# A minibinder against a Hymenobacter STAS/SEC14 domain protein

The surface covered by the binder joined the target's N-terminal loop to a helical face bearing both acidic and hydrophobic side chains. The target was a STAS/SEC14 domain-containing protein from Hymenobacter, and the binder was a 91-residue helical minibinder. All structures and outcomes here were computed, and none was measured in an assay.

Target sequence: MLTLPSEEYLQIVFRSDLNVLVGRWMRQTTPSEMQQGYHDLLDVAVSQNCRRWLVDVRRRDHANQDGTSWMQQTFFPQLAPRLGSKVSLAYLFAPSHLNDLEADATVPPLTYFDGRPYRVQRFVEEHIAMSWLDNCRLEEQHELSQSAIM

Starting binder: MSWRREYRRFLREYDRAKTDEERKKVLKKYFYIFLKIFDENEDRLDPEDLEVAEEALQFGWRLMRKLLDEEIRVQYLKFIFRFYEVMARNS

Predicted complex (target, then binder):
Amino acid sequence: MLTLPSEEYLQIVFRSDLNVLVGRWMRQTTPSEMQQGYHDLLDVAVSQNCRRWLVDVRRRDHANQDGTSWMQQTFFPQLAPRLGSKVSLAYLFAPSHLNDLEADATVPPLTYFDGRPYRVQRFVEEHIAMSWLDNCRLEEQHELSQSAIM
Amino acid sequence: MSWRREYRRFLREYDRAKTDEERKKVLKKYFYIFLKIFDENEDRLDPEDLEVAEEALQFGWRLMRKLLDEEIRVQYLKFIFRFYEVMARNS
């Protein structure tokens, strides 16, 4: 297990035993800090060929991060090209923040992510998020198995 | 070749660099020097050398992530992870 020396606002851990990248946001950030942290996460993911991420946002001040447009329009589209296939991101929220997010009519539903070259899911319990990521791994293995020549 | 000596040289050369291009050259130079030291000694580093090596690699990453392109950054992270794998096997 490696904790990369990152800024105080983001802890990056690669769980090599699970092949899961864990990014824990330690506080609310500026948009510049957010962009740098996500670039760091992607660099680590590429170095380890990791397509399953746990992103812990329980310590944010708000349910939404400023710069969501940058995430959807700029960052997420980079994932599959740099990693070679679909990336699965499990977001871990404080329960009150997830409730606020789901009640906000301006926030797209999770079906917004259907059909994209990346997958996003939201959770309030880490072990459930990790189980979902393991299911994503099993689905990927099944798909690779079916595409193998003879 | 010594981790402590080369890390001290790295710090001095980086501090003397006046442009981002000079800093990039110093970072690339010492990346390959550290890789060579590691490859030549990987299972025989004593605890003091391992402590200095970890510091050098962590500090180098903080500088590289701001200055160097993707290819070099990814290669450097692969090196850092190799270093930690060897440390875990020897602890």

The binder began with helices 3 and 4 against this surface. From helix 3, Q58 lay on target P5, W61 lay on D43, and R65 formed salt bridges with E7 and D40. From helix 4, E70 and R73 paired with target R82 and D43, respectively, while V74, L77, K78, F81 and Y84 covered a patch running from V46 and S47 to L2. Each candidate was made from, and compared with, the best design so far, called the parent sequence.

## N41E and V74R

The model suggested that N41E with V74R greatly loosened binding, and the pair was dropped. Binder N41, in a loop, had no steady target contact, whereas V74 sat against target V46 and S47. A long, charged arginine may have fitted poorly there, but no reliable pose emerged to test that idea.

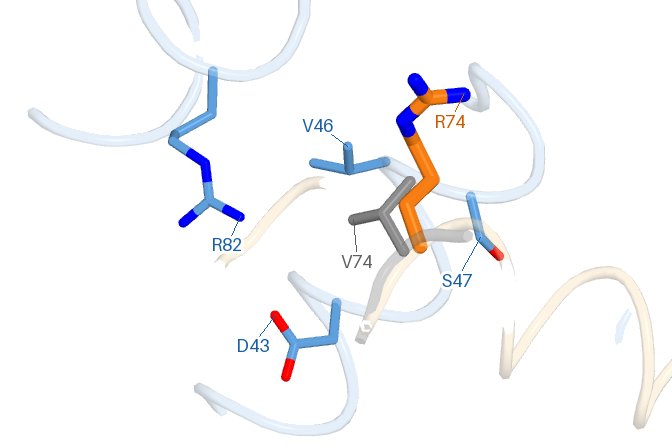
Binder edit V74R beside target D43, V46, S47 and R82, with the old side chain gray, the new one orange and target residues blue. Each close-up shows one of several predicted models, with close polar atoms joined by dashes; the description keeps to bonds found in a majority of the models.

## Q58W and R73Q

The Q58W, R73Q candidate looked like a far weaker predicted binder and was discarded. It put a bulky indole where glutamine had met target P5 and removed the charge that paired with target D43. Either could have hurt, and the model could not place the binder with confidence.

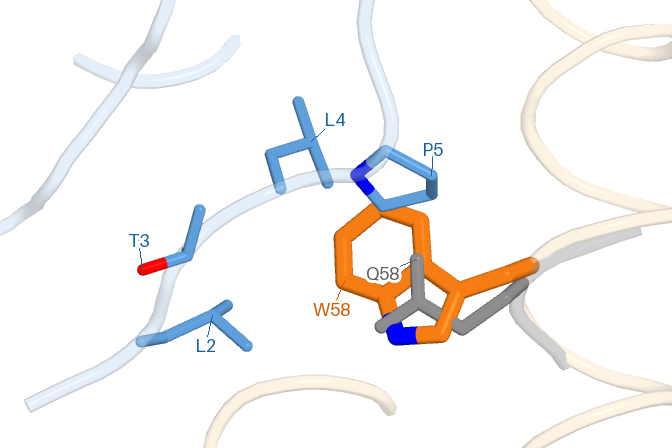
Q58W, overlaid on the earlier pose, near target L2, T3, L4 and P5.

## E70P and L77I

With E70P and L77I, predicted binding improved, and this candidate became the parent sequence. Proline gave up the salt bridge to target R82, while isoleucine retained leucine's contacts with target L4, D43, V44 and S47. Binder W61 gained a hydrogen bond to the P5 backbone and R73 settled against D43, although F81 lost F14. The E70 salt bridge was evidently dispensable, but neither edit could be credited alone.

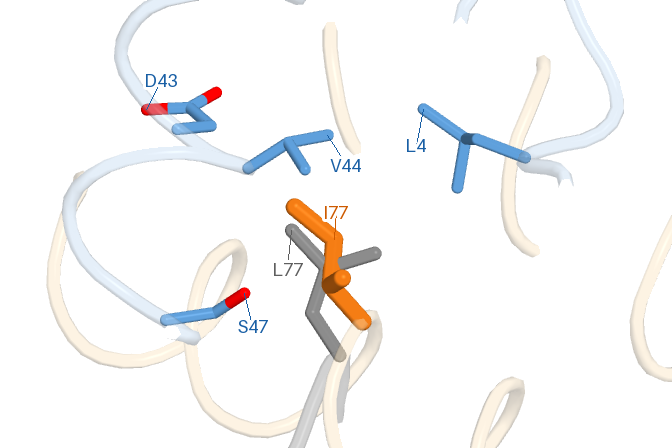
L77I among target L4, D43, V44 and S47.

## K24E

Modelling indicated that K24E tightened binding, so it was carried forward. Neither residue at this helix 2 position made steady contact with the target, leaving the gain unexplained by the interface.

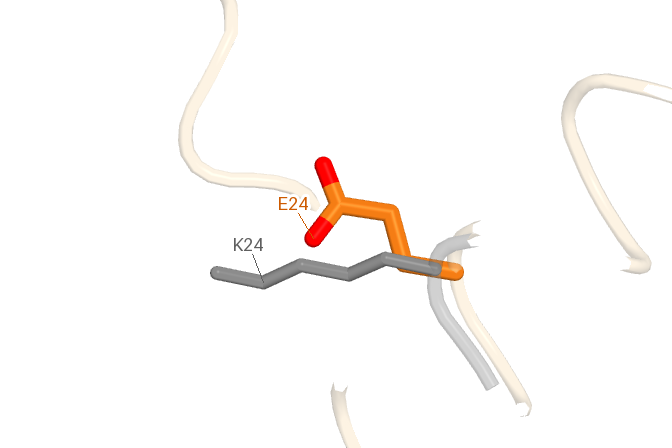
K24E, with no target residue near enough to draw.

## K78R

The K78R candidate was predicted to bind about as well as the parent sequence, which was retained. Arginine kept the charge and the contact with target S47, adding a hydrogen bond to its backbone without apparent benefit.

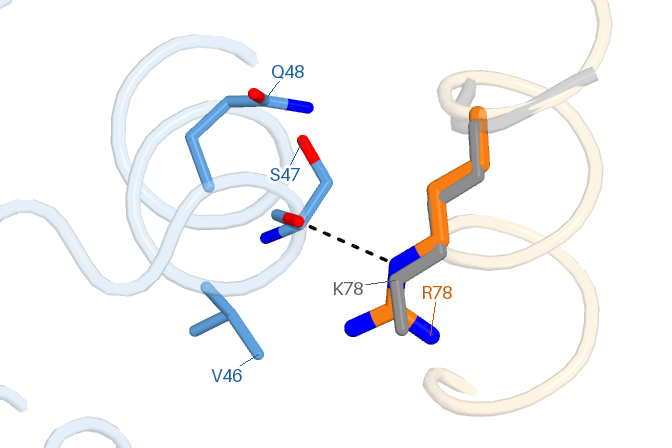
K78R beside target V46, S47 and Q48.

## Q58S and L68E

For Q58S with L68E, computed binding was better, and both edits were kept. The smaller serine still rested on target P5, and binder loop position 68 had no steady contact before or after. Replacing leucine with glutamate may have suited a solvent-facing loop, but the contacts offered no explanation.

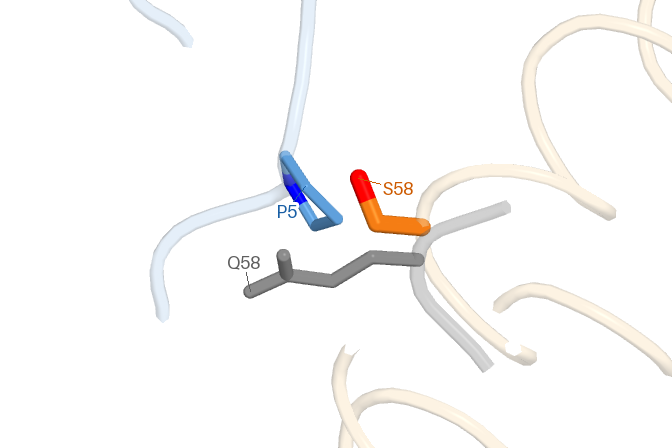
Q58S against target P5.

## R65Y and Y84M

The modelled complex pointed to much looser binding with R65Y and Y84M, which were not kept. Tyrosine at 65 lost the salt bridges to target E7 and D40 and lay on P5 instead, while methionine lost Y84's glancing contact with T3 and P5. The binder shifted, and its I77 left target L4. Losing the charge between two carboxylates seemed the likelier cause.

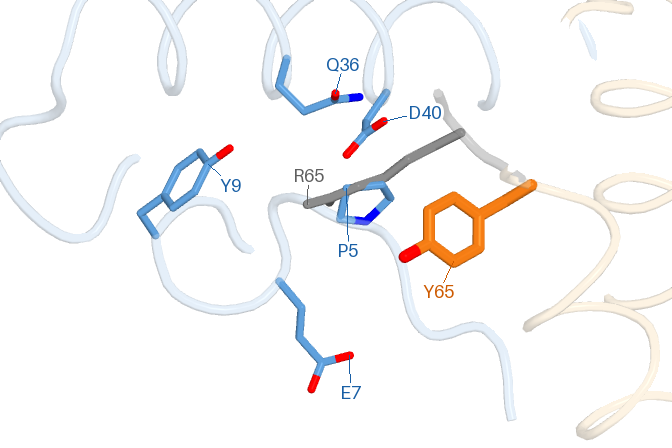
R65Y with target P5, E7, Y9, Q36 and D40.

## S58M and R73Y

The S58M, R73Y candidate appeared far worse in prediction and was set aside. Methionine enlarged the side chain at target P5, tyrosine could not supply the salt bridge to D43, and no dependable pose was found. Both candidates that replaced R73 also enlarged position 58, so the two effects remained entangled.

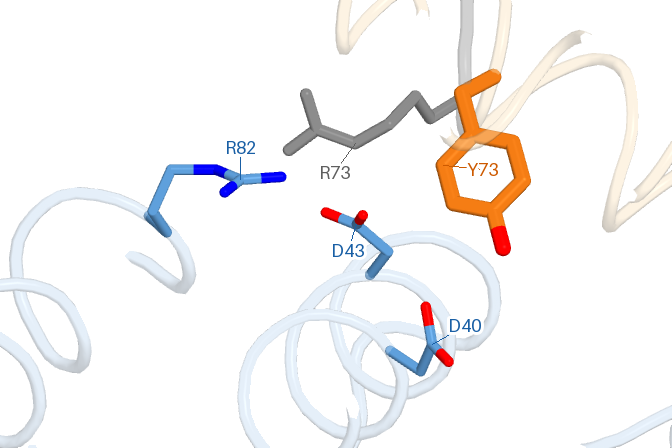
R73Y near target D40, D43 and R82.

## R62L and K66R

With R62L and K66R, expected binding stayed about level, and the parent sequence stood. Leucine only grazed target E7, as arginine had, while position 66 lost its faint contact with Q36. Binder E85 picked up target L2. The charge at 62 appeared to contribute little.

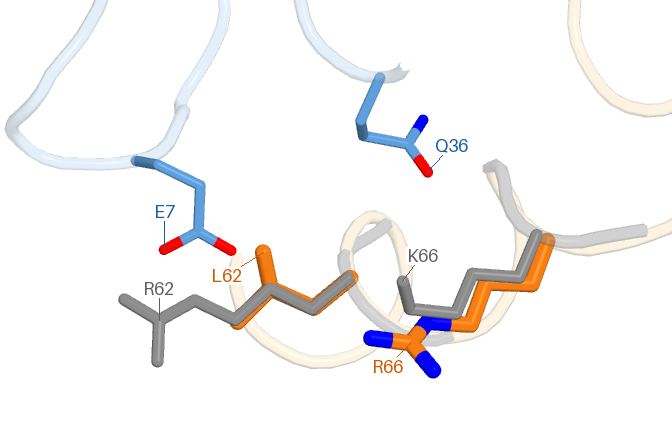
R62L and K66R near target E7 and Q36.

## F81Y and Y84V

The model suggested that F81Y with Y84V weakened binding, and neither was adopted. Tyrosine at 81 retained target L2, L4, V44 and Q48 and added T3, while valine at 84 only brushed T3. Binder I80 also reached L4. The added hydroxyl may have been unwelcome in a largely hydrophobic site, or the ring at 84 may have mattered more than its light contacts implied.

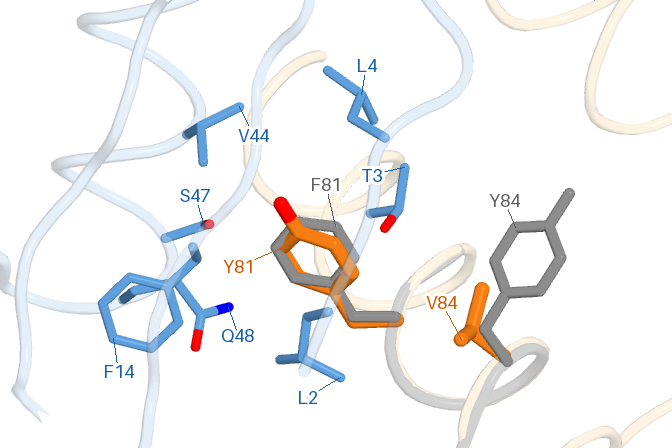
F81Y and Y84V with target L2, T3, L4, F14, V44, S47 and Q48.

## I77H and K78R

The I77H, K78R candidate looked like a poorer predicted binder and was dropped. Histidine held only target V44, losing L4, D43 and S47, while R78 stayed on S47. Binder W61 moved from L4 toward P5 and S6, and F81 regained F14. Since K78R alone had been neutral, the polar ring at 77 probably caused the loss by fitting an aliphatic site poorly.

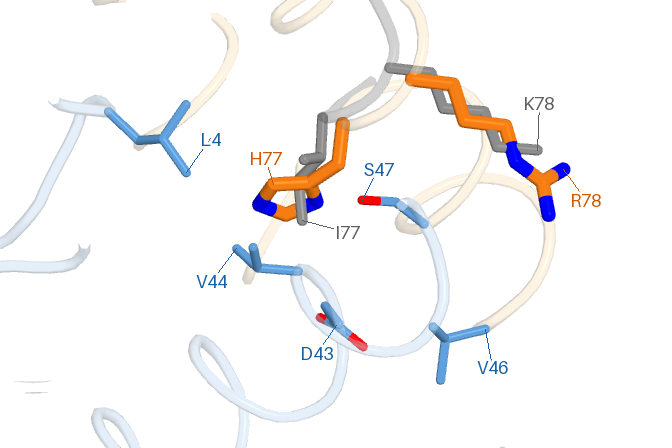
I77H and K78R with target L4, D43, V44, V46 and S47.

## R65N

For R65N, computed binding was far worse, and arginine stayed. The short, neutral asparagine still touched target Q36 but lost both salt bridges, to E7 and D40. This single edit supported the inference that the site needed arginine's reach and positive charge, which together let it span two acids.

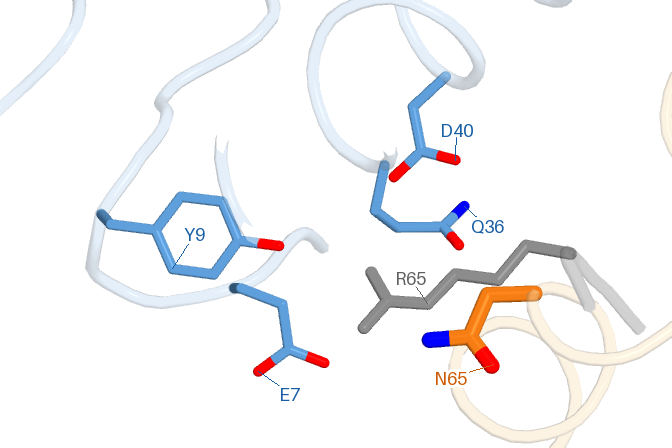
R65N near target E7, Y9, Q36 and D40.

## R62M and P70R

The modelled complex indicated tighter binding with R62M and P70R, and this candidate became the parent sequence. Methionine lay against target S6 and E7, where arginine had only skimmed E7. R70 made fuller contact with target R82 than proline had, despite their like charges. Binder W61 gained packing on P5 and F81 on F14, while R65 traded its packing on E7 for a backbone hydrogen bond with Q36. Closer packing plausibly helped, though neither edit was isolated.

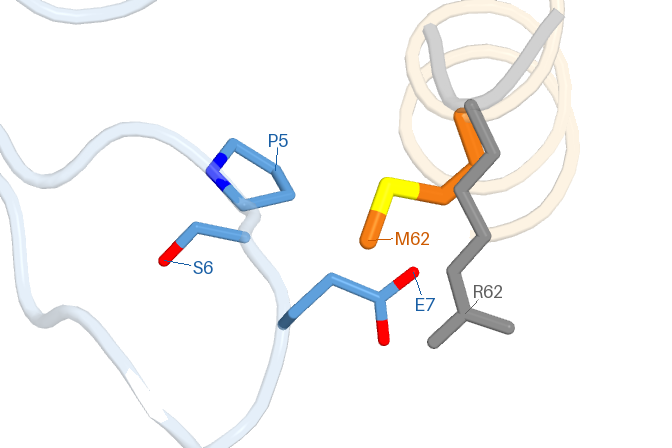
R62M beside target P5, S6 and E7.

## M62F

The M62F candidate looked neither better nor worse in prediction, so methionine remained. Phenylalanine kept target S6 and E7 and extended to P5. Binder K66 gained a hydrogen bond to Q36 as R65 lost its own and packed on E7 again. The loop apparently accommodated a ring without rewarding it.

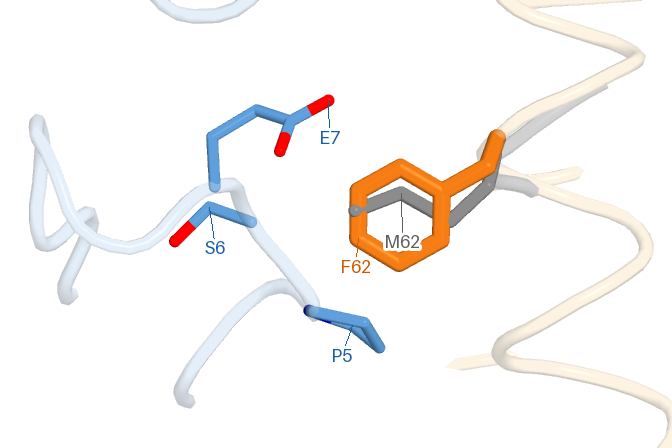
M62F beside target P5, S6 and E7.

## M62D and Y84N

With M62D and Y84N, predicted binding was worse, and the edits were not kept. Aspartate gave up the packing on target S6 and E7 and placed a negative charge near E7. Asparagine replaced Y84's light contacts with a hydrogen bond to the T3 backbone, while binder W61 lost packing on P5 and F81 on L4. Repulsion was a reasonable suspect, although every candidate that replaced Y84 had fared worse, always alongside another edit.

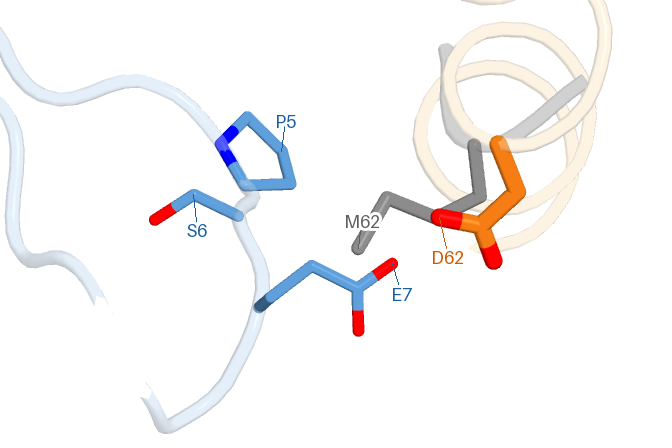
M62D beside target P5, S6 and E7.

## The final design and the target's preferences

The best design came from the R62M, P70R candidate and differed from the start by K24E, Q58S, R62M, L68E, E70R and L77I. It was predicted to bind far better than the starting binder, with a confidently modelled interface.

Final binder: MSWRREYRRFLREYDRAKTDEEREKVLKKYFYIFLKIFDENEDRLDPEDLEVAEEALSFGWMLMRKLEDREIRVQYIKFIFRFYEVMARNS

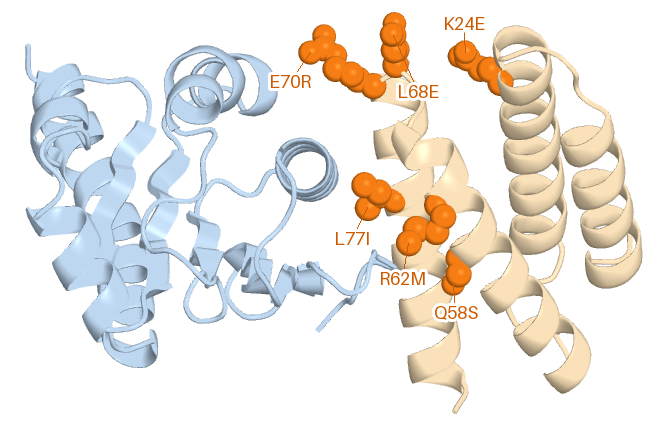
The final complex, with the target pale blue, the binder pale orange and side chains changed from the start as orange spheres.

The predictions most clearly favored arginine at binder position 65, bridging target E7 and D40. They also favored an aliphatic residue at 77, over target L4 and V44, and were consistent with keeping R73 against D43, V74 against V46 and S47, and F81 among L2, L4, F14 and V44. Along the target's N-terminal loop, the preferred design had W61 on L4 and P5, a small residue at 58 and methionine at 62, where phenylalanine served about equally. Position 78 accepted lysine or arginine, and 70 needed no salt bridge.

The predictions argued against neutral replacements for R65 and histidine at 77. On the weaker evidence of paired edits, they also discouraged bulk at 58, an acid at 62, arginine at 74, tyrosine at 81 and the loss of R73 or Y84.